# Tuning a minibinder against an ArnR1-like winged helix protein

The target is an ArnR1-like winged helix-turn-helix domain-containing protein from an unclassified Candidatus Bathyarchaeota archaeon. Its binding site is mostly helical, mixing aliphatic and aromatic side chains with polar ones.

Target sequence, possibly one domain of the protein: MTRKRSIIEIYLDILRTVKAGTCKPTNIMYKCNLAWRPFKQIMRSLVENDLLEICQKGKRKTNHLTEKGRIALKNFEAAHALLMILTNSNDKKQMITHINLPSTQIDQRG

Starting binder, 85 residues long: DERLNDIRDYMRVALAGISEKDLRKYGGYESKEEFLRVLDNAESEKDFEKLLNALMRINEKAKMSSAFGKIVELIKTLIKIIFSQ

This is the structural model for those sequences.
């Protein structure tokens, strides 16, 4: 199975790339491995939601994180890290493996 | 639409952190199974916003952890981004 990035992974890639200083659209697109049409759609959405802003330097348009975008990146990273931990299959245990759940009460006959 | 599955995944993560008692008391769902059935059938922005509003009420009223609050804020932002296209 070819693994595609989830939409959140794509957003994270873009936000990280811009945070690192890549500001030109074509460079962001290449670094994030996106085709033009989905790239344009996602970038428009990020700007419309005030996570990115476009600045004009001479005839060039450049993309930069807003303060809201910096906060969103932190929140996305934290929540995505939790999702990755919880979806790694330790299916013998509850969602929080280090909470002492009363599994011994459940397994009285086992 | 695979983008909607990302919303669903993060809502499942959030739900796993909520007790059945808090879900009933503050969320307005009788069980986690009911929440998940509604979530699996959600497709519109309004469908997801109803579920999000329940999570936001639980976050506030049950005084959930800051980690839970960050998940709720991610879900809120993700819904806005996905449906703003």
């Amino acid at each position: 199975m070819t693994r595609k990035r989830s939409i959140i992974e794509i957003y994270l890639d873009i936000l990280r790339t811009v945070k690192a200083g890549t500001c030109k659209p074509t460079n962001i697109m290449y670094k994030c491995n996106l085709a033009w049409r989905p790239f344009k759609q996602i970038m428009r959405s990020l700007v419309e939601n005030d996570l990115l802003e476009i600045c004009q330097k001479g005839k060039r348009k450049t993309n930069h994180l807003t303060e809201k975008g910096r906060i969103a990146l932190k929140n996305f990273e934290a929540a995505h890290a939790l999702l990755m931990i919880l979806t790694n299959s330790n299916d013998k245990k509850q969602m929080i493996t280090h909470i002492n759940l009363p599994s011994t009460q459940i397994d009285q006959r086992g | 639409d695979e983008r909607l599955n990302d919303i669903r995944d993060y809502m499942r993560v959030a739900l796993a952190g909520i007790s059945e008692k808090d879900l009933r008391k503050y969320g307005g769902y009788e069980s986690k199974e009911e929440f998940l059935r509604v979530l699996d059938n959600a497709e519109s922005e309004k469908d997801f916003e109803k579920l999000l509003n329940a999570l936001m009420r639980i976050n506030e009223k049950a005084k959930m952890s800051s980690a839970f609050g960050k998940i709720v804020e991610l879900i809120k932002t993700l819904i806005k981004i996905i449906f703003s296209q």

The binder's first helix lies against target Ile7, Ile8 and the surface around His80, while its fifth helix reaches from target Leu82 past Phe76 to Tyr11 and Ser45. Every structure and binding outcome here is computed rather than measured. Each round compares a variant with the baseline, the best design so far.

## Round 1: Y10Q and Q85D

Tested together, Y10Q and Q85D are predicted to come out behind the starting design. Binder Tyr10 rests against target Ile8, Ala79, His80 and Leu83, and binder Gln85 meets target Ser45. The variant cannot be placed reliably, so its contacts are unknown. Losing the aromatic ring is a plausible cost, but either change could be responsible.

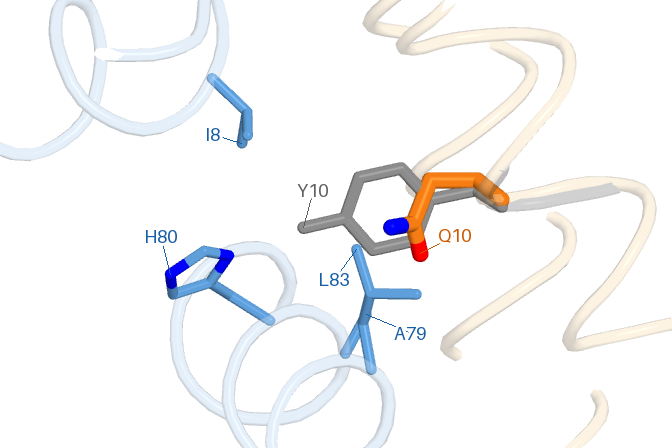
Y10Q laid onto the earlier pose, with the old side chain gray, the new one orange, and target Ile8, Ala79, His80 and Leu83 blue. Each close-up shows one of several predicted models, with close polar atoms joined by dashes; the discussion ignores those that don't recur across predictions.

## Round 2: A67V

With A67V, predicted binding stays about where it was. Alanine at this fifth-helix position only grazes target Leu82, and valine does the same, so the extra carbons apparently find little to grip. The baseline keeps alanine.

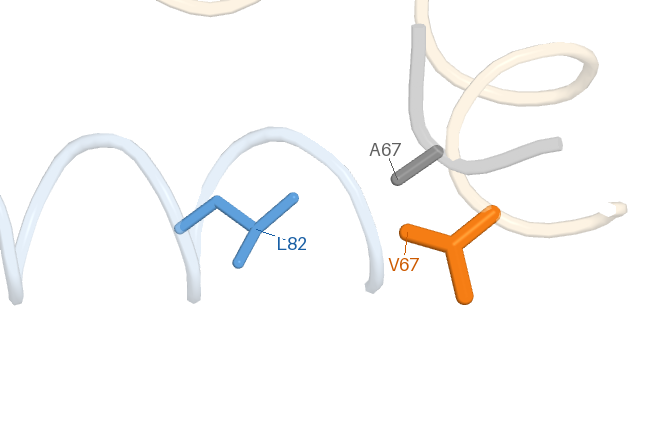
A67V beside target Leu82.

## Round 3: L78F

Under L78F, the modelled interaction is essentially unaffected. Binder Leu78 leans on target Tyr11, whereas phenylalanine meets target Ile7 and Ile8 instead. This looks like an even trade of hydrophobic contacts, and leucine stays.

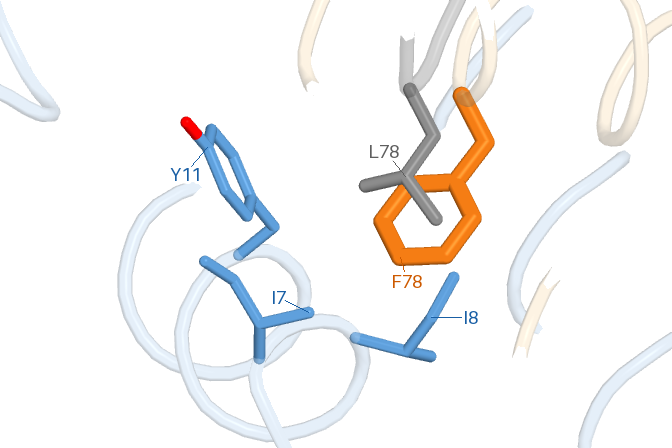
L78F with target Ile7, Ile8 and Tyr11.

## Round 4: I81L

In predicted binding, the I81L variant is greatly improved, and it becomes the baseline. Binder Ile81, near the end of the fifth helix, sits among target Tyr11, Asn49, Leu51 and Phe76, with a backbone hydrogen bond to target Ser45. Leucine keeps all of this and adds packing against target Ser45 and Leu46. The two side chains are the same size, but leucine branches farther from the backbone, which may fit this pocket better.

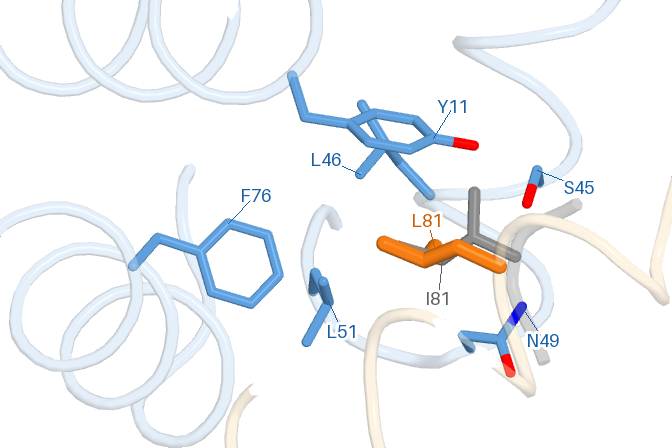
I81L among target Tyr11, Ser45, Leu46, Asn49, Leu51 and Phe76.

## Round 5: Y10F

Built into the baseline, Y10F is predicted to tighten binding and is carried forward. This first-helix ring still contacts target Ile8, Ala79, His80 and Leu83, but gives up its hydrogen bond to His80. In such nonpolar surroundings, that bond may not repay the cost of stripping water from the hydroxyl. Elsewhere, binder Leu81 stops packing against target Ser45.

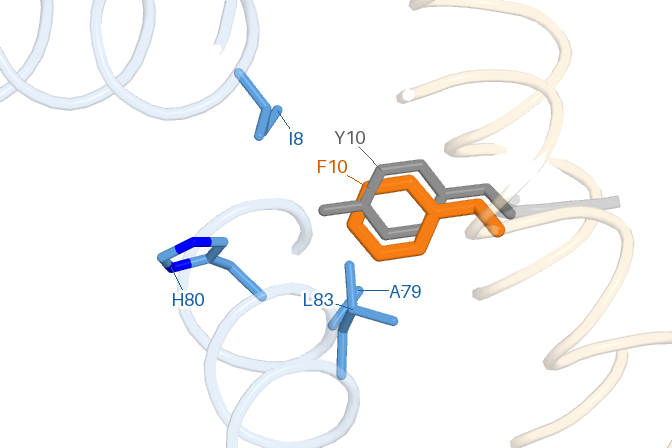
Y10F with target Ile8, Ala79, His80 and Leu83.

## Round 6: R3I

If R3I is tested, it is expected to fall far behind the baseline. Binder Arg3, early in the first helix, lies against target Ile7, which isoleucine hardly reaches. Arginine's long, flexible stem probably spans a gap that a short, branched side chain cannot.

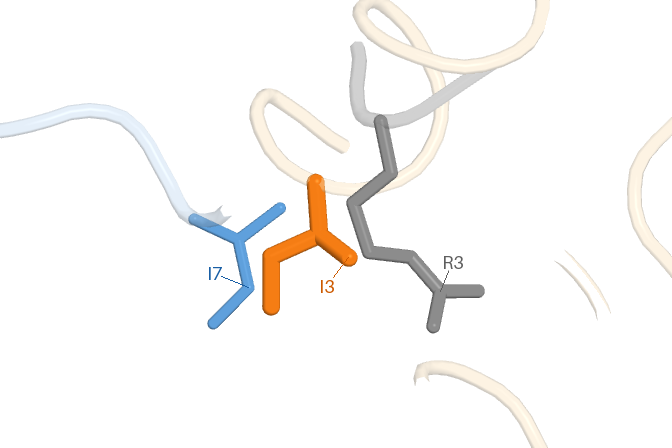
R3I beside target Ile7.

## Round 7: F10Y and L36I

With F10Y and L36I, computed binding goes down, and neither is kept. Binder Tyr10 regains its hydrogen bond to target His80, while position 36, in the binder's third helix, makes no lasting target contact with either side chain. Round 5 makes the returning hydroxyl the likelier cause, though L36I may contribute.

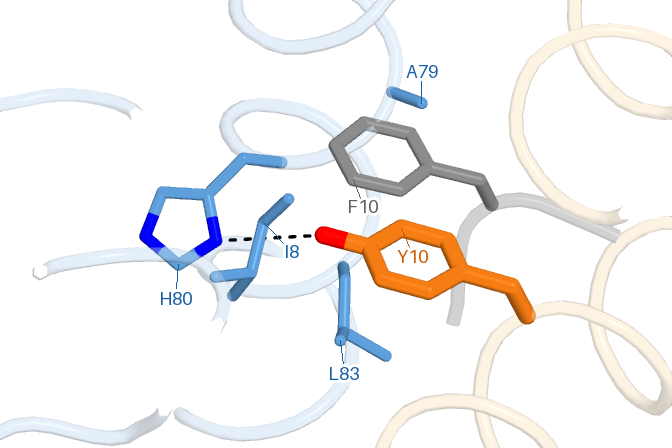
F10Y with target Ile8, Ala79, His80 and Leu83.

## Round 8: D6W

Under D6W, the modelled interaction is strongly disfavoured. Binder Asp6, in the first helix, hydrogen-bonds to target Ser6 and to the backbone of target Ile7 and Ile8. Tryptophan touches all three and reaches target His80 and Leu83, while binder Leu78 picks up target Ile8. The hydrogen bonds vanish, however. A carboxylate suits the exposed backbone amides at the start of a helix, and extra packing apparently cannot replace it.

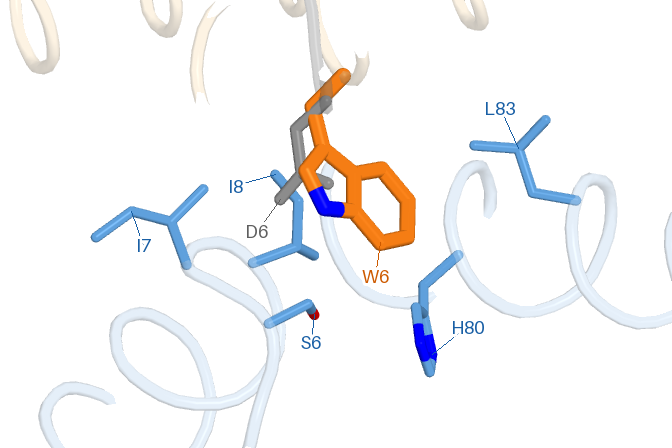
D6W with target Ser6, Ile7, Ile8, His80 and Leu83.

## Round 9: L81Y

As for predicted binding, the L81Y variant is severely impaired. Binder Leu81 nestles among target Tyr11, Leu46, Asn49, Leu51 and Phe76, but with tyrosine no trustworthy arrangement of the complex emerges. The pocket may be too tight for the ring, though there are no contacts to confirm this.

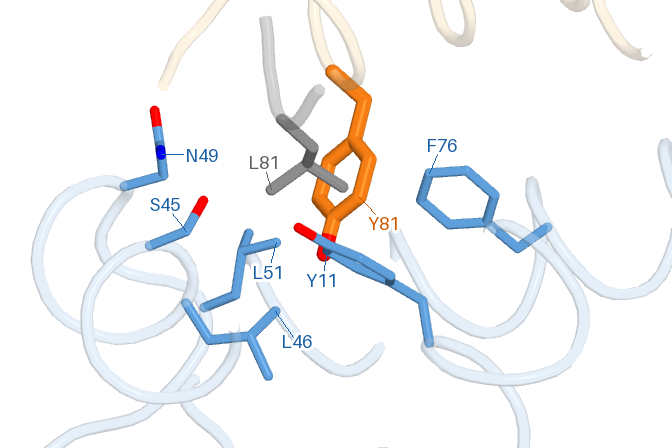
L81Y with target Tyr11, Ser45, Leu46, Asn49, Leu51 and Phe76.

## Round 10: G17M and I71V

Introduced together, G17M and I71V tighten predicted binding, and both join the baseline. In the fifth helix, binder Ile71 by now only brushes target Leu82, whereas valine settles against target Ala79. Binder Leu81 also regains its packing against target Ser45.

Neither glycine nor methionine at binder position 17 holds a consistent target contact here, although replacing glycine could steady the first helix. This round cannot separate the two changes.

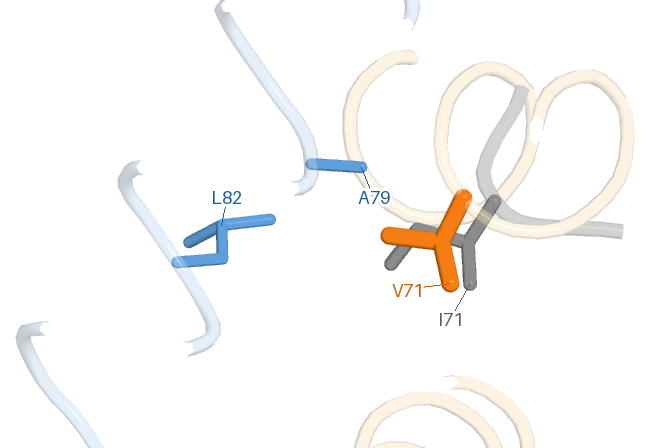
I71V with target Ala79 and Leu82.

## Round 11: R12K

Put to the test, R12K is expected to finish about level with the baseline. Binder Arg12, in the first helix, contacts target Ile96, while lysine merely skims target Met95. This contact outside the main site seems to matter little, and arginine stays.

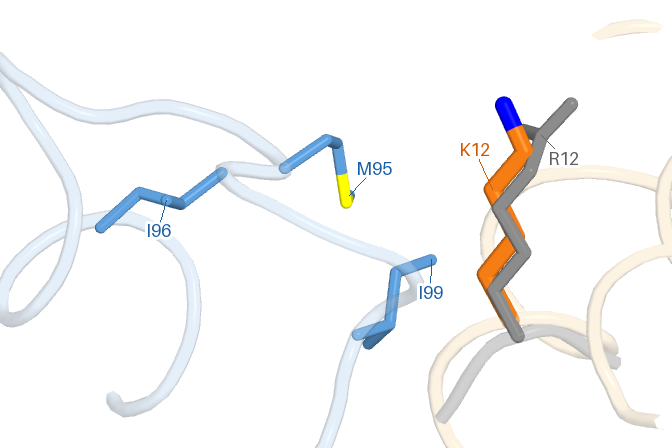
R12K near target Met95, Ile96 and Ile99.

## Round 12: E73R

With E73R, computed binding holds roughly steady, and the change is not adopted. Both side chains at this fifth-helix position make only glancing contact with target Asn75, which may be why reversing the charge has so little effect.

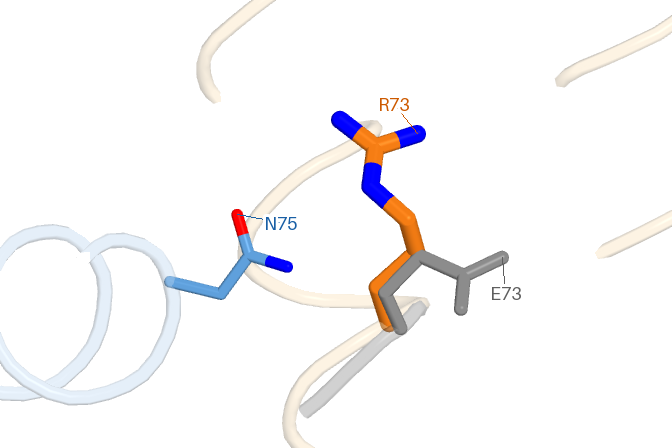
E73R beside target Asn75.

## Round 13: L74S

Under L74S, interaction with the target is predicted to be favoured, giving a new baseline. Binder Leu74, in the fifth helix, contacts target Ile8, Phe76 and Ala79. Serine keeps only the Phe76 packing but hydrogen-bonds to the backbone of target Asn75 and Phe76. A small polar group close to that backbone seems worth more than the lost hydrophobic surface. Binder Val13 also shifts from target Leu86 to Leu82.

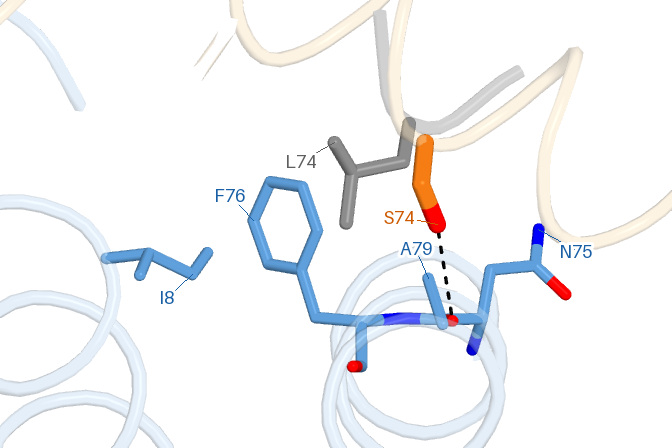
L74S with target Ile8, Asn75, Phe76 and Ala79.

## Round 14: K80H and L81I

In modelled binding, the variant with K80H and L81I is about unchanged, so the baseline stands. Binder position 80 scarcely reaches target Asn49 either way. Isoleucine at 81 loses target Asn49 but keeps Leu46, while binder Thr77 gains target Leu51 and binder Ile82 gains target Tyr11.

These contacts may compensate for the isoleucine, or His80 may play a part. Leucine's large advantage in round 4 could therefore depend on its surroundings.

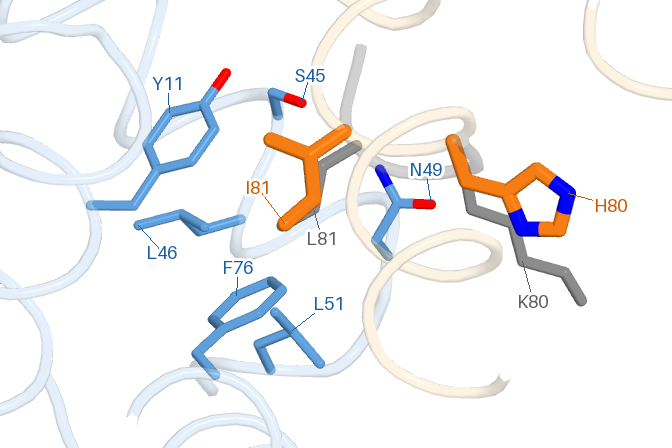
L81I and K80H with target Tyr11, Ser45, Leu46, Asn49, Leu51 and Phe76.

## Round 15: T77V

Placed in the baseline, T77V roughly preserves predicted binding and is not carried forward. Threonine and valine have similar shapes, and both rest on target Phe76 from the fifth helix, suggesting that the hydroxyl is dispensable. Binder Val13 regains target Leu86 without evident benefit.

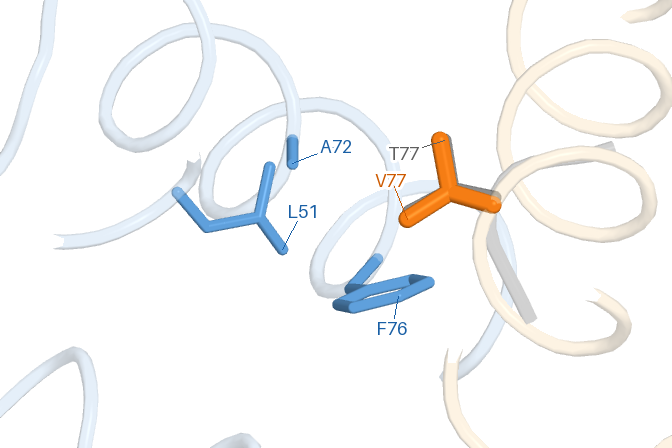
T77V with target Leu51, Ala72 and Phe76.

## Round 16: D6E

If D6E is tested, the prediction is a near tie with the baseline. Glutamate retains the hydrogen bonds to the backbone of target Ile7 and Ile8 and adds one to target Ser6, which aspartate lacks in this baseline. Binder Val13 loses target Leu82. Either carboxylate appears to serve, and aspartate stays.

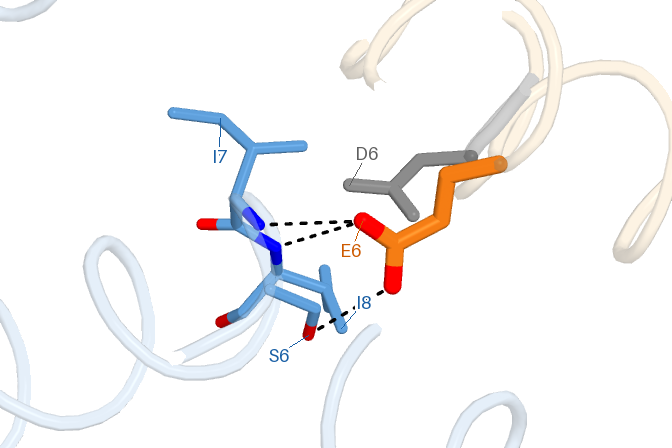
D6E with target Ser6, Ile7 and Ile8.

## Round 17: V71I

With V71I, predicted binding hardly moves, so valine remains. Isoleucine keeps target Ala79 and adds Leu82. Meanwhile, binder Val13 gains target Leu86 and binder Lys70 loses target Ala78. The tie hints that G17M mattered in round 10, although the baseline has since changed.

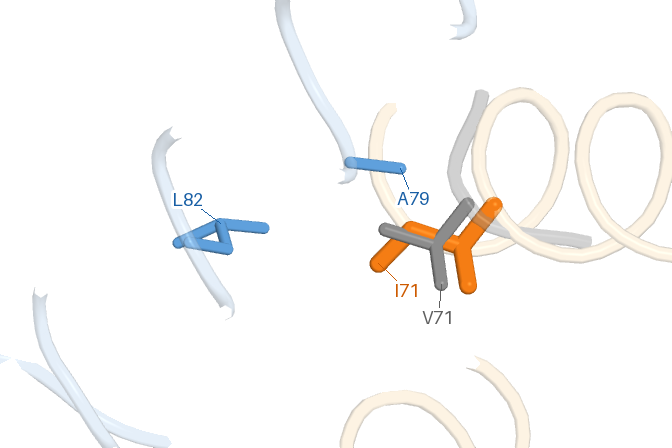
V71I with target Ala79 and Leu82.

## The final design: Y10F, G17M, I71V, L74S and I81L

The best design is the baseline from round 13, with a confidently modelled interface and far better predicted binding than the start.

Final sequence: DERLNDIRDFMRVALAMISEKDLRKYGGYESKEEFLRVLDNAESEKDFEKLLNALMRINEKAKMSSAFGKVVESIKTLIKLIFSQ

In its complex, binder Met17 does reach target Leu82. Polar contacts line the edges: binder Glu2 forms a salt bridge with target Lys4, binder Ser84 hydrogen-bonds to target Ser45 and Asn49, and binder Gln85 to target Tyr11.

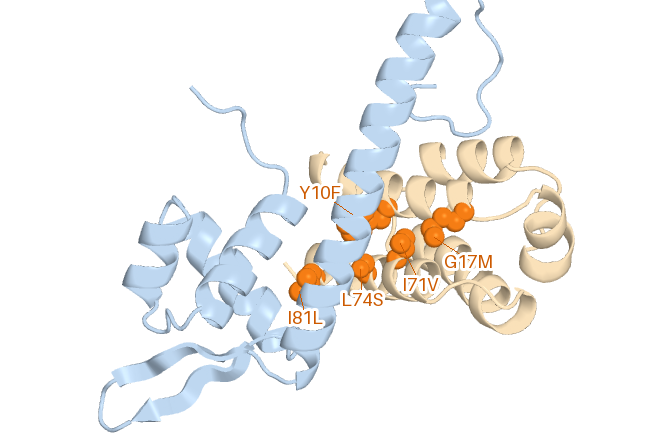
The final complex, with the target pale blue, the binder pale orange, and side chains that differ from the start as orange spheres.

## What this target wants

On the binder's first helix, the predictions favour phenylalanine at 10, against the target patch around Ile8 and Leu83. They also favour a carboxylate at 6, facing the backbone of target Ile7 and Ile8, and arginine's long reach at 3. Methionine at 17 may help, though it is never tested alone.

On the fifth helix, they favour an aliphatic side chain at 81, with leucine best supported, in the target pocket lined by Tyr11, Leu46, Leu51 and Phe76. At 74 they prefer serine, which can bond to the target backbone. Binder positions 12, 67, 71, 73, 77 and 78 tolerate the alternatives tried.

The predictions argue against tyrosine at 81, tryptophan at 6 and isoleucine at 3, and less strongly against a ring hydroxyl at 10.